User: The target is NGG1p interacting factor NIF3 from an Alphaproteobacteria bacterium.

Target sequence: MSKWLDSYRVTIFVPLDALEDFILTVSPHIPAFLGTYDHVCWWSENGIEQSRKVKDGVIKRVPCARFECSLPYDEKKVTAFIETAVKPAHPWEEPVIVIQETKNLSPA

Starting nanobody, numbered sequentially along the chain: QVQLVESGGGLVQVGGSLRLSCVVSGSIFEAAVAGWYRQAPGKRREMVADIFKDGFEVYAGSVKGRFTISRDNAKKTSYLQMNNVKPEDTGVYYCRLINKKVYWGQGTQVTVSS

A model of the two together, with the target as the first chain:
Amino acid sequence: MSKWLDSYRVTIFVPLDALEDFILTVSPHIPAFLGTYDHVCWWSENGIEQSRKVKDGVIKRVPCARFECSLPYDEKKVTAFIETAVKPAHPWEEPVIVIQETKNLSPA
Amino acid sequence: QVQLVESGGGLVQVGGSLRLSCVVSGSIFEAAVAGWYRQAPGKRREMVADIFKDGFEVYAGSVKGRFTISRDNAKKTSYLQMNNVKPEDTGVYYCRLINKKVYWGQGTQVTVSS
């Protein structure tokens, strides 16, 4: 019987030219907590990230992937994932990282 | 300027051991993910191992249990201890560092002979 697990959904916008190295670097931190598979992540590559640096920037549009994974409901694990894997693998100083509290369905 | 210098490659007999070192110049090592990749002739470059700043280690399935990655932040050095080597471990081994950018060493040849 499936269980409802508390979890964190992590969404990271990654420039396409950094995507492969990003996935290879961060996916090993994704544990097998929803079943028997680890490294479980997903992404779409048809996105655009728009931004402007506040003081003197120009609007920039960067082809980006939306990378997502689910992590256990443990803030320390999410923080370690972000600080030790995501941030070093991401080319931007201020990457967009969204964390949502979610429920995941796990197989019994 | 960041430079990655590998050493320790060479000829090793099947079942033997070899230790690779990568010394990193520059201030970016401590926060970086340090790793080793390899490329056999005619094949794509593949990940062998990564070690994160908190000591978390990741291995390719083909080397798990035989190879050990480590890092010494004070010496800005990562190590790959290769034990029980097999013919399929032959290739050029590249040190990789990722901290906002991907940095590669020039590679060191490892040749496993019977």
């Amino acid at each position: 019987m499936s269980k409802w697990l508390d979890s964190y959904r992590v969404t990271i916008f990654v420039p396409l030219d950094a995507l492969e190295d990003f996935i290879l670097t961060v996916s090993p931190h994704i544990p097998a907590f929803l079943g028997t598979y680890d490294h479980v992540c997903w992404w779409s590559e048809n996105g655009i990230e728009q931004s402007r640096k506040v003081k003197d920037g120009v609007i920039k549009r960067v082809p980006c992937a939306r990378f997502e994974c689910s992590l256990p409901y443990d803030e320390k694990k999410v923080t370690a994932f972000i600080e030790t894997a995501v941030k070093p693998a991401h080319p931007w100083e201020e990457p967009v990282i969204v964390i949502q509290e979610t429920k995941n369905l796990s197989p019994a | 300027q960041v430079q990655l210098v590998e050493s320790g490659g060479g000829l090793v007999q099947v079942g033997g051991s070899l230790r690779l070192s990568c010394v990193v110049s520059g201030s970016i090592f401590e926060a970086a993910v340090a790793g080793w990749y390899r490329q056999a002739p005619g094949k794509r470059r593949e990940m062998v191992a990564d070690i994160f700043k908190d000591g978390f280690e990741v291995y390719a399935g083909s080397v798990k249990g035989r190879f050990t990655i480590s890092r010494d932040n004070a010496k800005k050095t990562s190590y790959l201890q290769m034990n029980n080597v097999k013919p399929e471990d032959t290739g050029v081994y590249y040190c990789r560092l990722i901290n906002k950018k991907v940095y590669w060493g020039q590679g060191t040849q490892v040749t496993v002979s019977s």

Model: Every structure here is computed, and every verdict on binding comes from a prediction rather than a measurement.

User: What does p.Asp54Asn + p.Glu57Thr + p.Asn99Tyr do to the nanobody?

Model: Predicted binding is weaker than for the starting design. The binder's Asp54, in CDR2, rests against target Thr84, while its Glu57 has no steady partner and its Asn99 only grazes target Pro88. The candidate has no reliable pose, so what the new side chains touch is unknown.

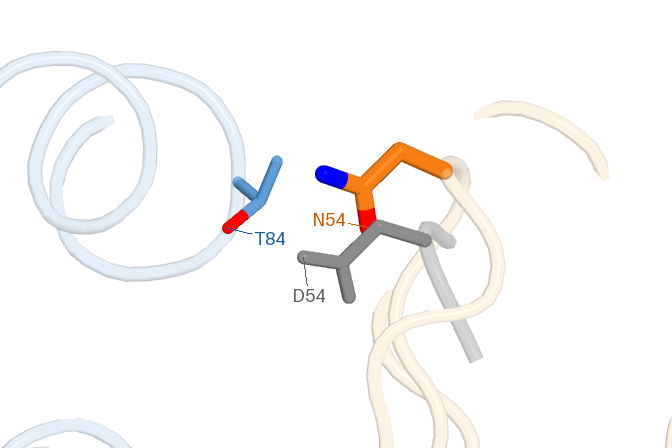
Close-up of p.Asp54Asn near target Thr84, with the old side chain gray, the new one orange and target residues blue. These views use one predicted model apiece and draw its polar contacts as dashes; only those that persist from model to model count as bonds in the text.

User: How about p.Val33Tyr + p.Asp50Asn?

Model: This candidate is predicted to bind worse. The binder's Val33, in CDR1, packs against target Thr25 and Pro88, and its Asp50 makes no consistent contact. Tyrosine may be too bulky for the valine's place, though no convincing complex emerges to show it.

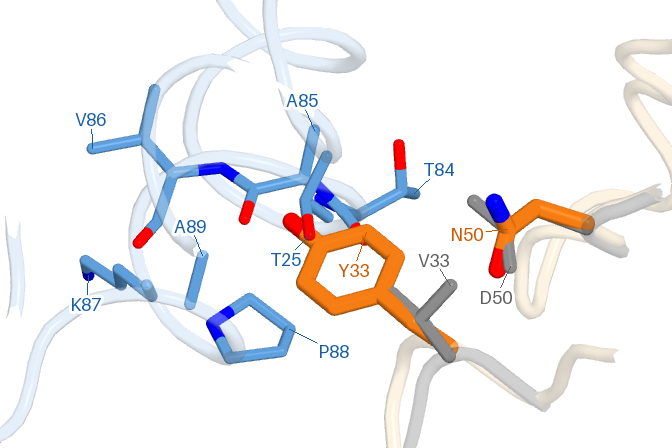
p.Val33Tyr + p.Asp50Asn overlaid on the earlier pose, with target Thr25, Ala85 and Pro88.

User: And p.Val33Glu + p.Phe56Arg?

Model: Predicted binding is weaker, and the placement is uncertain. Both substitutions put charges where hydrophobic side chains meet the target, Val33 at its Thr25 and Pro88, and Phe56 at its His29. Burying a charge without a partner is costly, which may be the trouble.

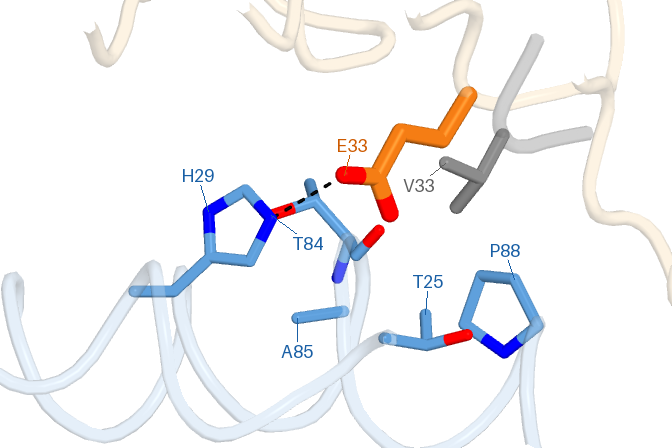
p.Val33Glu among target Thr25, His29 and Pro88.

User: What happens with p.Asp54Glu + p.Ile98Phe + p.Lys100Leu?

Model: It is predicted to bind worse, with no dependable pose. In CDR3, Ile98 touches target Ala89, and Lys100 lies against target Pro91 while hydrogen bonding to the backbone of target Lys87 and Trp92. Leucine's side chain cannot make those bonds, a plausible loss, although two other residues also change.

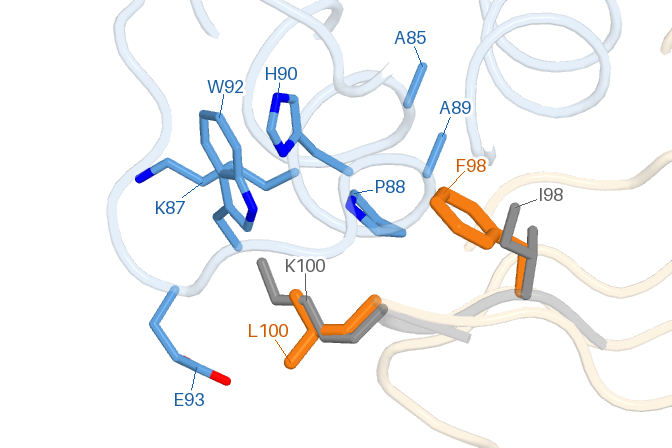
p.Lys100Leu and p.Ile98Phe overlaid on the earlier pose, near target Lys87, Ala89 and Trp92.

User: Does p.Asp54Tyr + p.Ile98Val help?

Model: No, predicted binding is weaker. It puts a large ring beside target Thr84 and trims a methyl group beside target Ala89. With no settled pose, the contacts cannot say which matters.

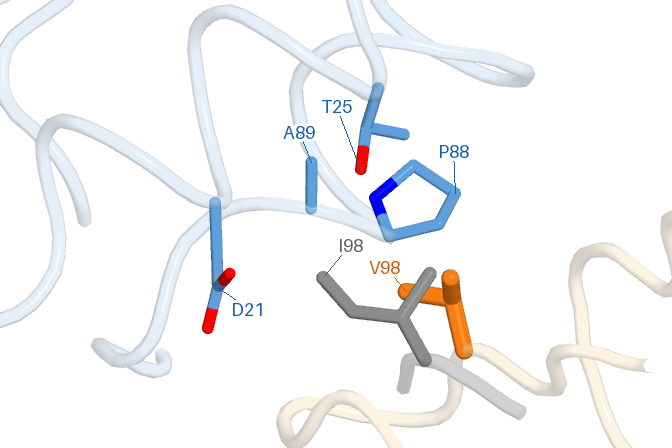
p.Ile98Val with target Thr25, Pro88 and Ala89.

User: What about p.Val33Ile + p.Asp54Ser?

Model: The pair is predicted to bind worse. Isoleucine adds a methyl group near target Thr25 and Pro88, and serine is a smaller, neutral neighbor for target Thr84. These are mild changes, and the unreliable pose leaves the result unexplained.

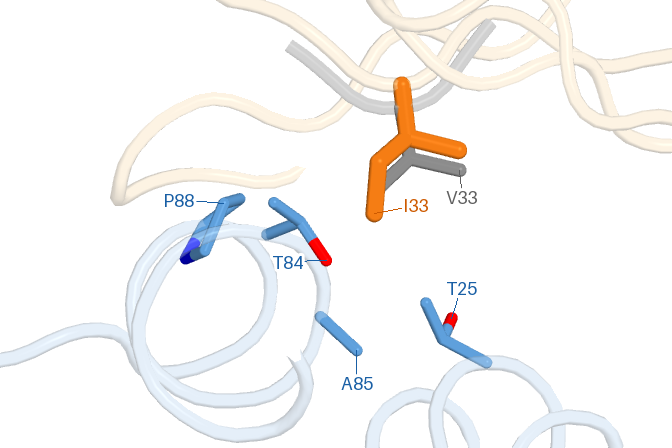
p.Val33Ile with target Thr25, Ala85 and Pro88.

User: How does p.Lys53Ser + p.Val58Ile fare?

Model: Its predicted binding is weaker. In CDR2, Lys53 leans on target Thr84 and Val58 on target Pro28. The candidate shortens the first and enlarges the second, but yields no trustworthy complex to separate their effects.

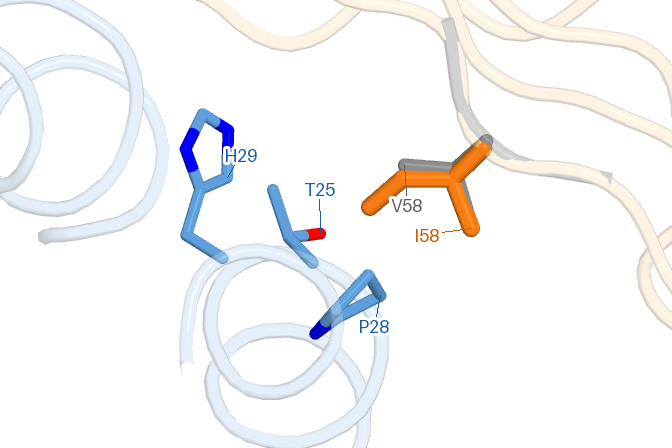
p.Val58Ile overlaid on the earlier pose, beside target Pro28 and His29.

User: And p.Asp54Arg + p.Ile98Phe?

Model: This one is predicted to bind worse and has no clear placement, so the starting sequence remains the best design so far. Arginine reverses the charge beside target Thr84. Both candidates with Phe98 lose ground, suggesting limited room at target Ala89, though neither isolates it.

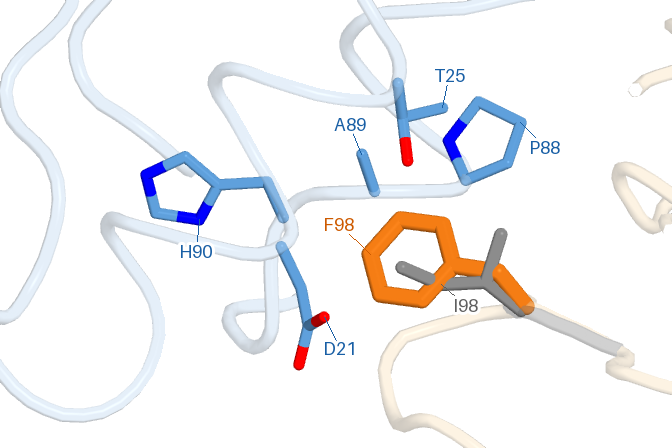
p.Ile98Phe overlaid on the earlier pose, near target Thr25, Pro88 and Ala89.

User: What comes of p.Phe52Leu + p.Asp54Asn + p.Ile98Val?

Model: Predicted binding is much stronger, and this becomes the best design so far. The binder's Phe52, in CDR2, packed against target Thr25, His29 and Ala85; Leu52 keeps the latter two and trades Thr25 for Thr84. Asn54 stays on target Thr84, and Val98 adds target Thr25 to its Ala89 contact. Target His29 also gains the binder's Val58 as a partner and largely loses its Phe56.

Smaller aliphatic side chains may let the binder settle more snugly against these helices. Asn54 and Val98 each appeared in a weaker candidate, which makes Leu52 a tempting explanation, but the credit belongs to the combination.

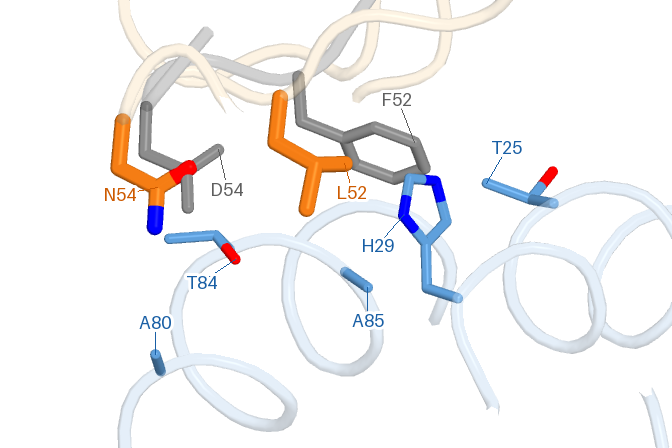
p.Phe52Leu and p.Asp54Asn with target Thr25, His29, Thr84 and Ala85.

User: On that design, what does p.Val33Phe + p.Lys53Phe do?

Model: It is predicted to bind much worse, and no credible pose remains. Rings replace the valine against target Thr25 and Pro88 and the flexible lysine against target Thr84. As with Tyr33, crowding is a possible cause.

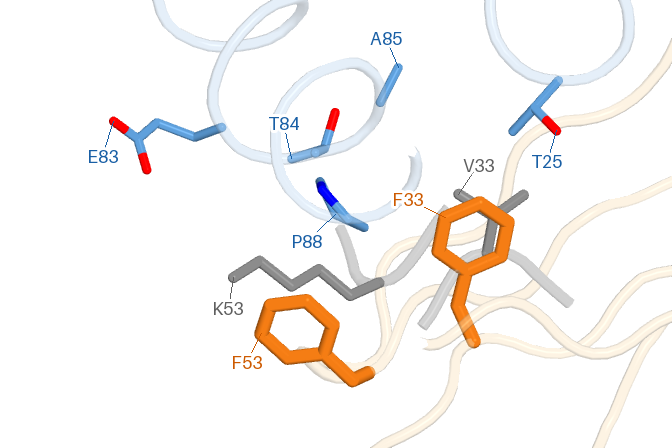
p.Val33Phe + p.Lys53Phe near target Thr25, Thr84 and Pro88.

User: How about p.Val33Leu + p.Val98Leu?

Model: Predicted binding is far weaker, with an uncertain pose. Both binder valines touch target Thr25, with Val33 also on Pro88 and Val98 on Ala89. Leucine is hydrophobic too, but is longer and branches farther from the backbone, so shape may matter at one or both sites.

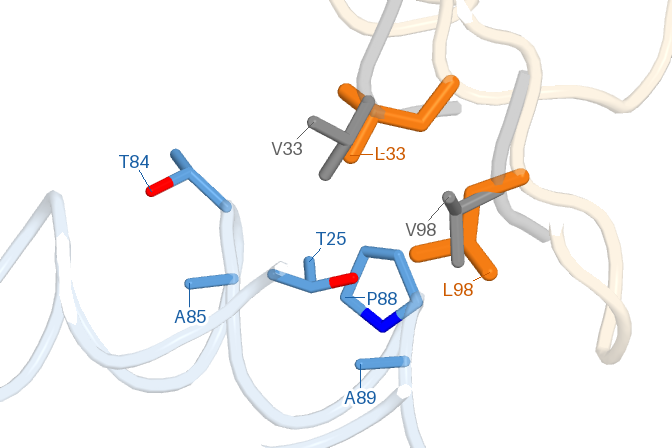
p.Val33Leu + p.Val98Leu with target Thr25, Pro88 and Ala89.

User: What about p.Arg96Tyr + p.Val102Tyr?

Model: The candidate is predicted to bind much worse. In CDR3, Arg96 hydrogen bonds to target Thr25 and Val102 sits against target Asp21. Two tyrosines may fit poorly along that helix, but there is no reliable pose to check.

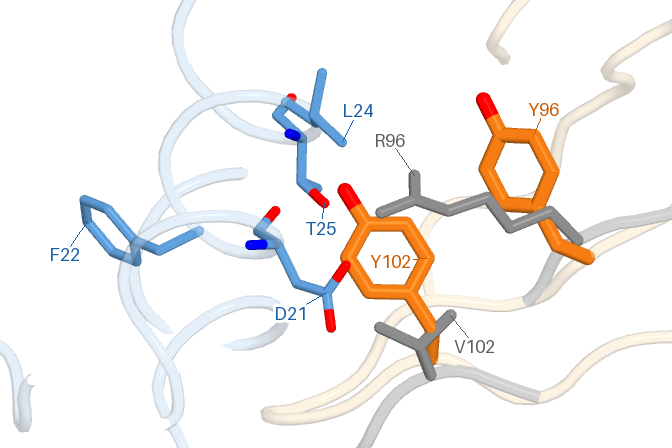
p.Arg96Tyr + p.Val102Tyr overlaid on the earlier pose, beside target Asp21 and Thr25.

User: And p.Leu52Phe + p.Val58Arg + p.Arg96Ile?

Model: Predicted binding is about the same, so these substitutions are not kept. The binder shifts. Phe52 retains only target Thr84 of leucine's partners, and Ile96 merely brushes target Thr25, without arginine's hydrogen bond. Arg58 leaves target Pro28, stays against His29, and hydrogen bonds to both the side chain and backbone of Thr84.

The binder's Val33, Lys53 and Asn54 lose contacts, while its framework steps in: Tyr37 packs against target Thr25 and hydrogen bonds to the backbone of target Leu24, and Met47 meets target His29. The gains seem to offset the losses.

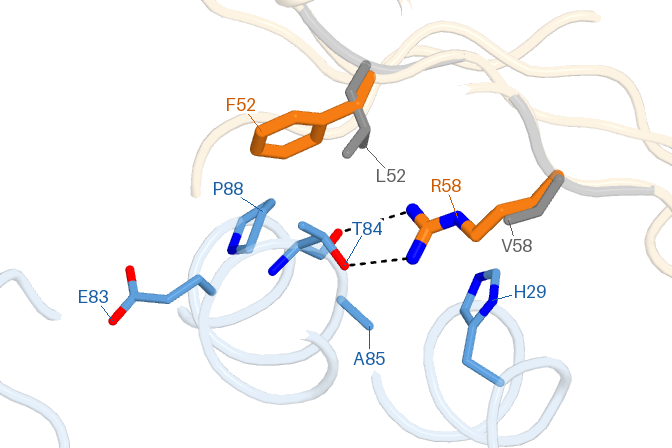
p.Val58Arg and p.Leu52Phe near target His29 and Thr84, with the old binder overlaid on the new pose.

User: What is the effect of p.Ala31Val + p.Asp50Asn + p.Phe56Gln?

Model: Predicted binding is much weaker, and the placement is doubtful. The original residues make only glancing contacts: Ala31 with target Pro88, Asp50 with target Thr25 and His29, and Phe56 with target His29. Those do not explain so large a drop, though Asn50 has now appeared in two weaker candidates.

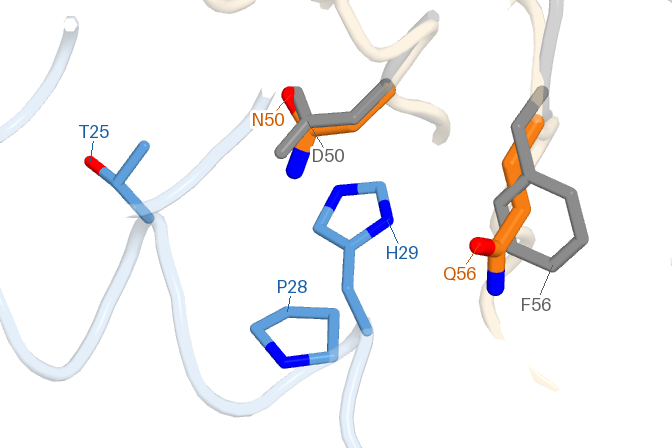
p.Asp50Asn and p.Phe56Gln overlaid on the earlier pose, near target Thr25, Pro28 and His29.

User: How does p.Leu52Asp + p.Asn99His do?

Model: It is predicted to bind far worse, with no stable placement. The binder's Asn99 hardly reaches target Pro88, whereas its Leu52 nestles against target His29, Thr84 and Ala85. A short, charged aspartate probably substitutes poorly for that hydrophobic packing, though His99 may contribute.

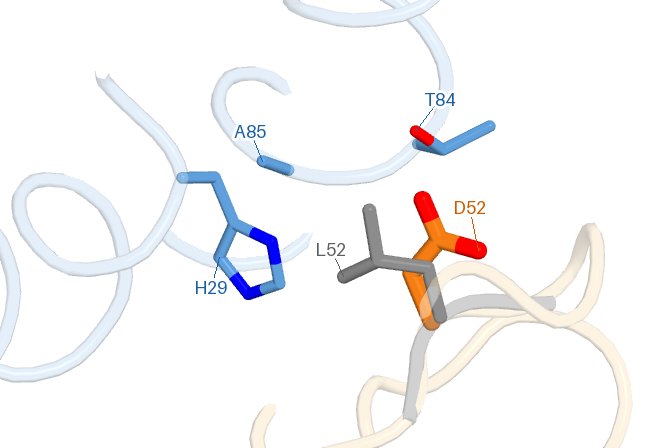
p.Leu52Asp overlaid on the earlier pose, with target His29, Thr84 and Ala85.

User: And p.Val33Tyr + p.Val98Glu + p.Lys100Trp?

Model: Predicted binding is much weaker, and no convincing complex forms. The candidate puts a ring by target Pro88 and a charge by target Ala89. It also removes the lysine that, in the best design so far, hydrogen bonds to the backbone of target Lys87, His90 and Trp92. Any of these could be responsible.

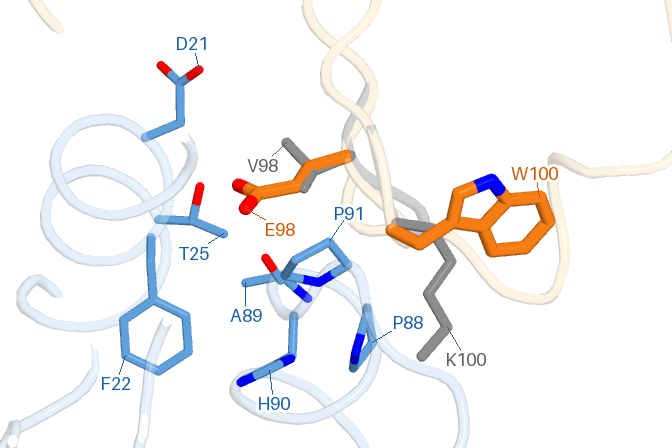
p.Lys100Trp and p.Val98Glu overlaid on the earlier pose, near target Thr25, Ala89, His90 and Pro91.

User: What does p.Leu52Glu + p.Lys53Gln + p.Arg96Trp give?

Model: A candidate predicted to bind much worse, again without a dependable pose. It changes two binder residues touching target Thr84 and replaces the arginine bonded to target Thr25. Glu52 echoes Asp52, suggesting that an acid is unwelcome there, but neither is tried alone.

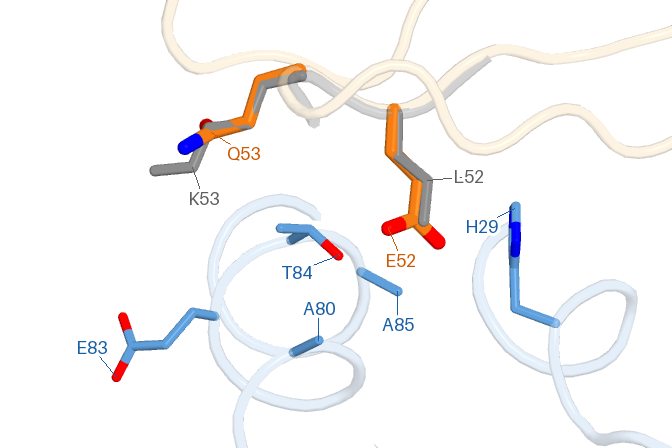
p.Leu52Glu and p.Lys53Gln with target His29, Thr84 and Ala85.

User: How about p.Val33Ile + p.Phe56Thr?

Model: Predicted binding is stronger, making this the best design so far. Where Val33 touched target Thr25 and Pro88, Ile33 packs against Ala85 and Pro88. Thr56 has no regular partner, but Phe56 was only skimming target His29. Isoleucine keeps valine's branching near the backbone and may fill the space better. It appeared earlier in a weaker candidate, so any benefit seems to depend on the other residues present.

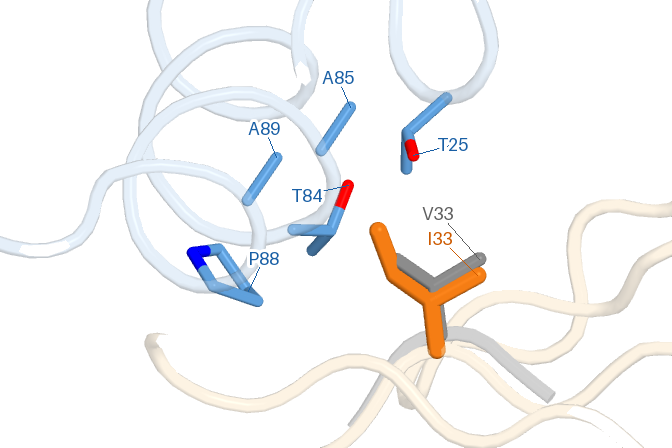
p.Val33Ile with target Thr25, Ala85 and Pro88.

User: And p.Lys53Ser + p.Val58Ala on top of that?

Model: It is predicted to bind better, and both substitutions are kept. Ser53 only grazes target Thr84, which lysine packed against, and Ala58 keeps target Pro28 while giving up valine's contact with His29. Reduced contact does not explain the gain, though smaller side chains might ease the fit of CDR2. Ser53 also appeared in a weaker candidate, paired with Ile58 on the starting design.

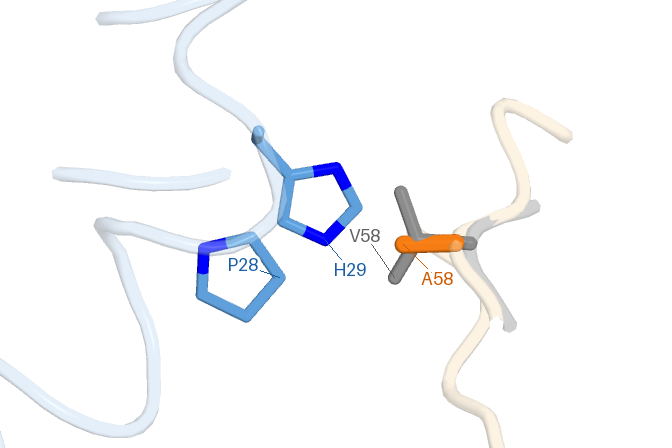
p.Val58Ala beside target Pro28 and His29.

User: Which design is best overall?

Model: That last candidate, which has a confidently modelled interface and is predicted to bind far better than the start. It carries p.Val33Ile + p.Phe52Leu + p.Lys53Ser + p.Asp54Asn + p.Phe56Thr + p.Val58Ala + p.Ile98Val.

Its sequence: QVQLVESGGGLVQVGGSLRLSCVVSGSIFEAAIAGWYRQAPGKRREMVADILSNGTEAYAGSVKGRFTISRDNAKKTSYLQMNNVKPEDTGVYYCRLVNKKVYWGQGTQVTVSS

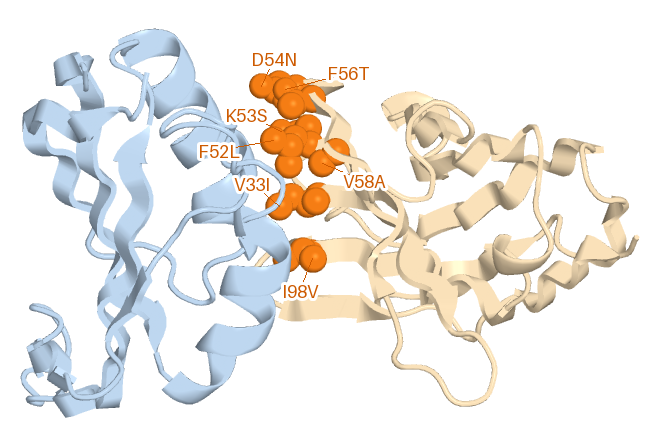
The whole final complex, with the target pale blue, the binder pale orange and side chains that differ from the start as orange spheres.

User: What does this target want from a binder?

Model: The predictions favor compact aliphatic side chains against its helices: Ile33 on target Ala85 and Pro88, Leu52 on target His29, Thr84 and Ala85, and Val98 on target Thr25 and Ala89. Around these, the binder's Met47 and Ala58 cover target Pro28, its Asn54 meets target Thr84, and its Val102 meets target Asp21. Small residues are accepted at binder positions 53 and 56.

They also favor keeping the polar anchors. Lys100 hydrogen bonds to the backbone of target Lys87, His90 and Trp92, and its own backbone bonds to that of target Pro88. Asp50 bonds to target His29, and Arg96 to target Thr25, although a shifted pose does about as well without that arginine.

The predictions disfavor aromatics at binder positions 33, 96 and 98, acids at 33, 52 and 98, and replacing Lys100 or Asp50. Since every candidate changes several residues at once, these preferences are inferred from combinations.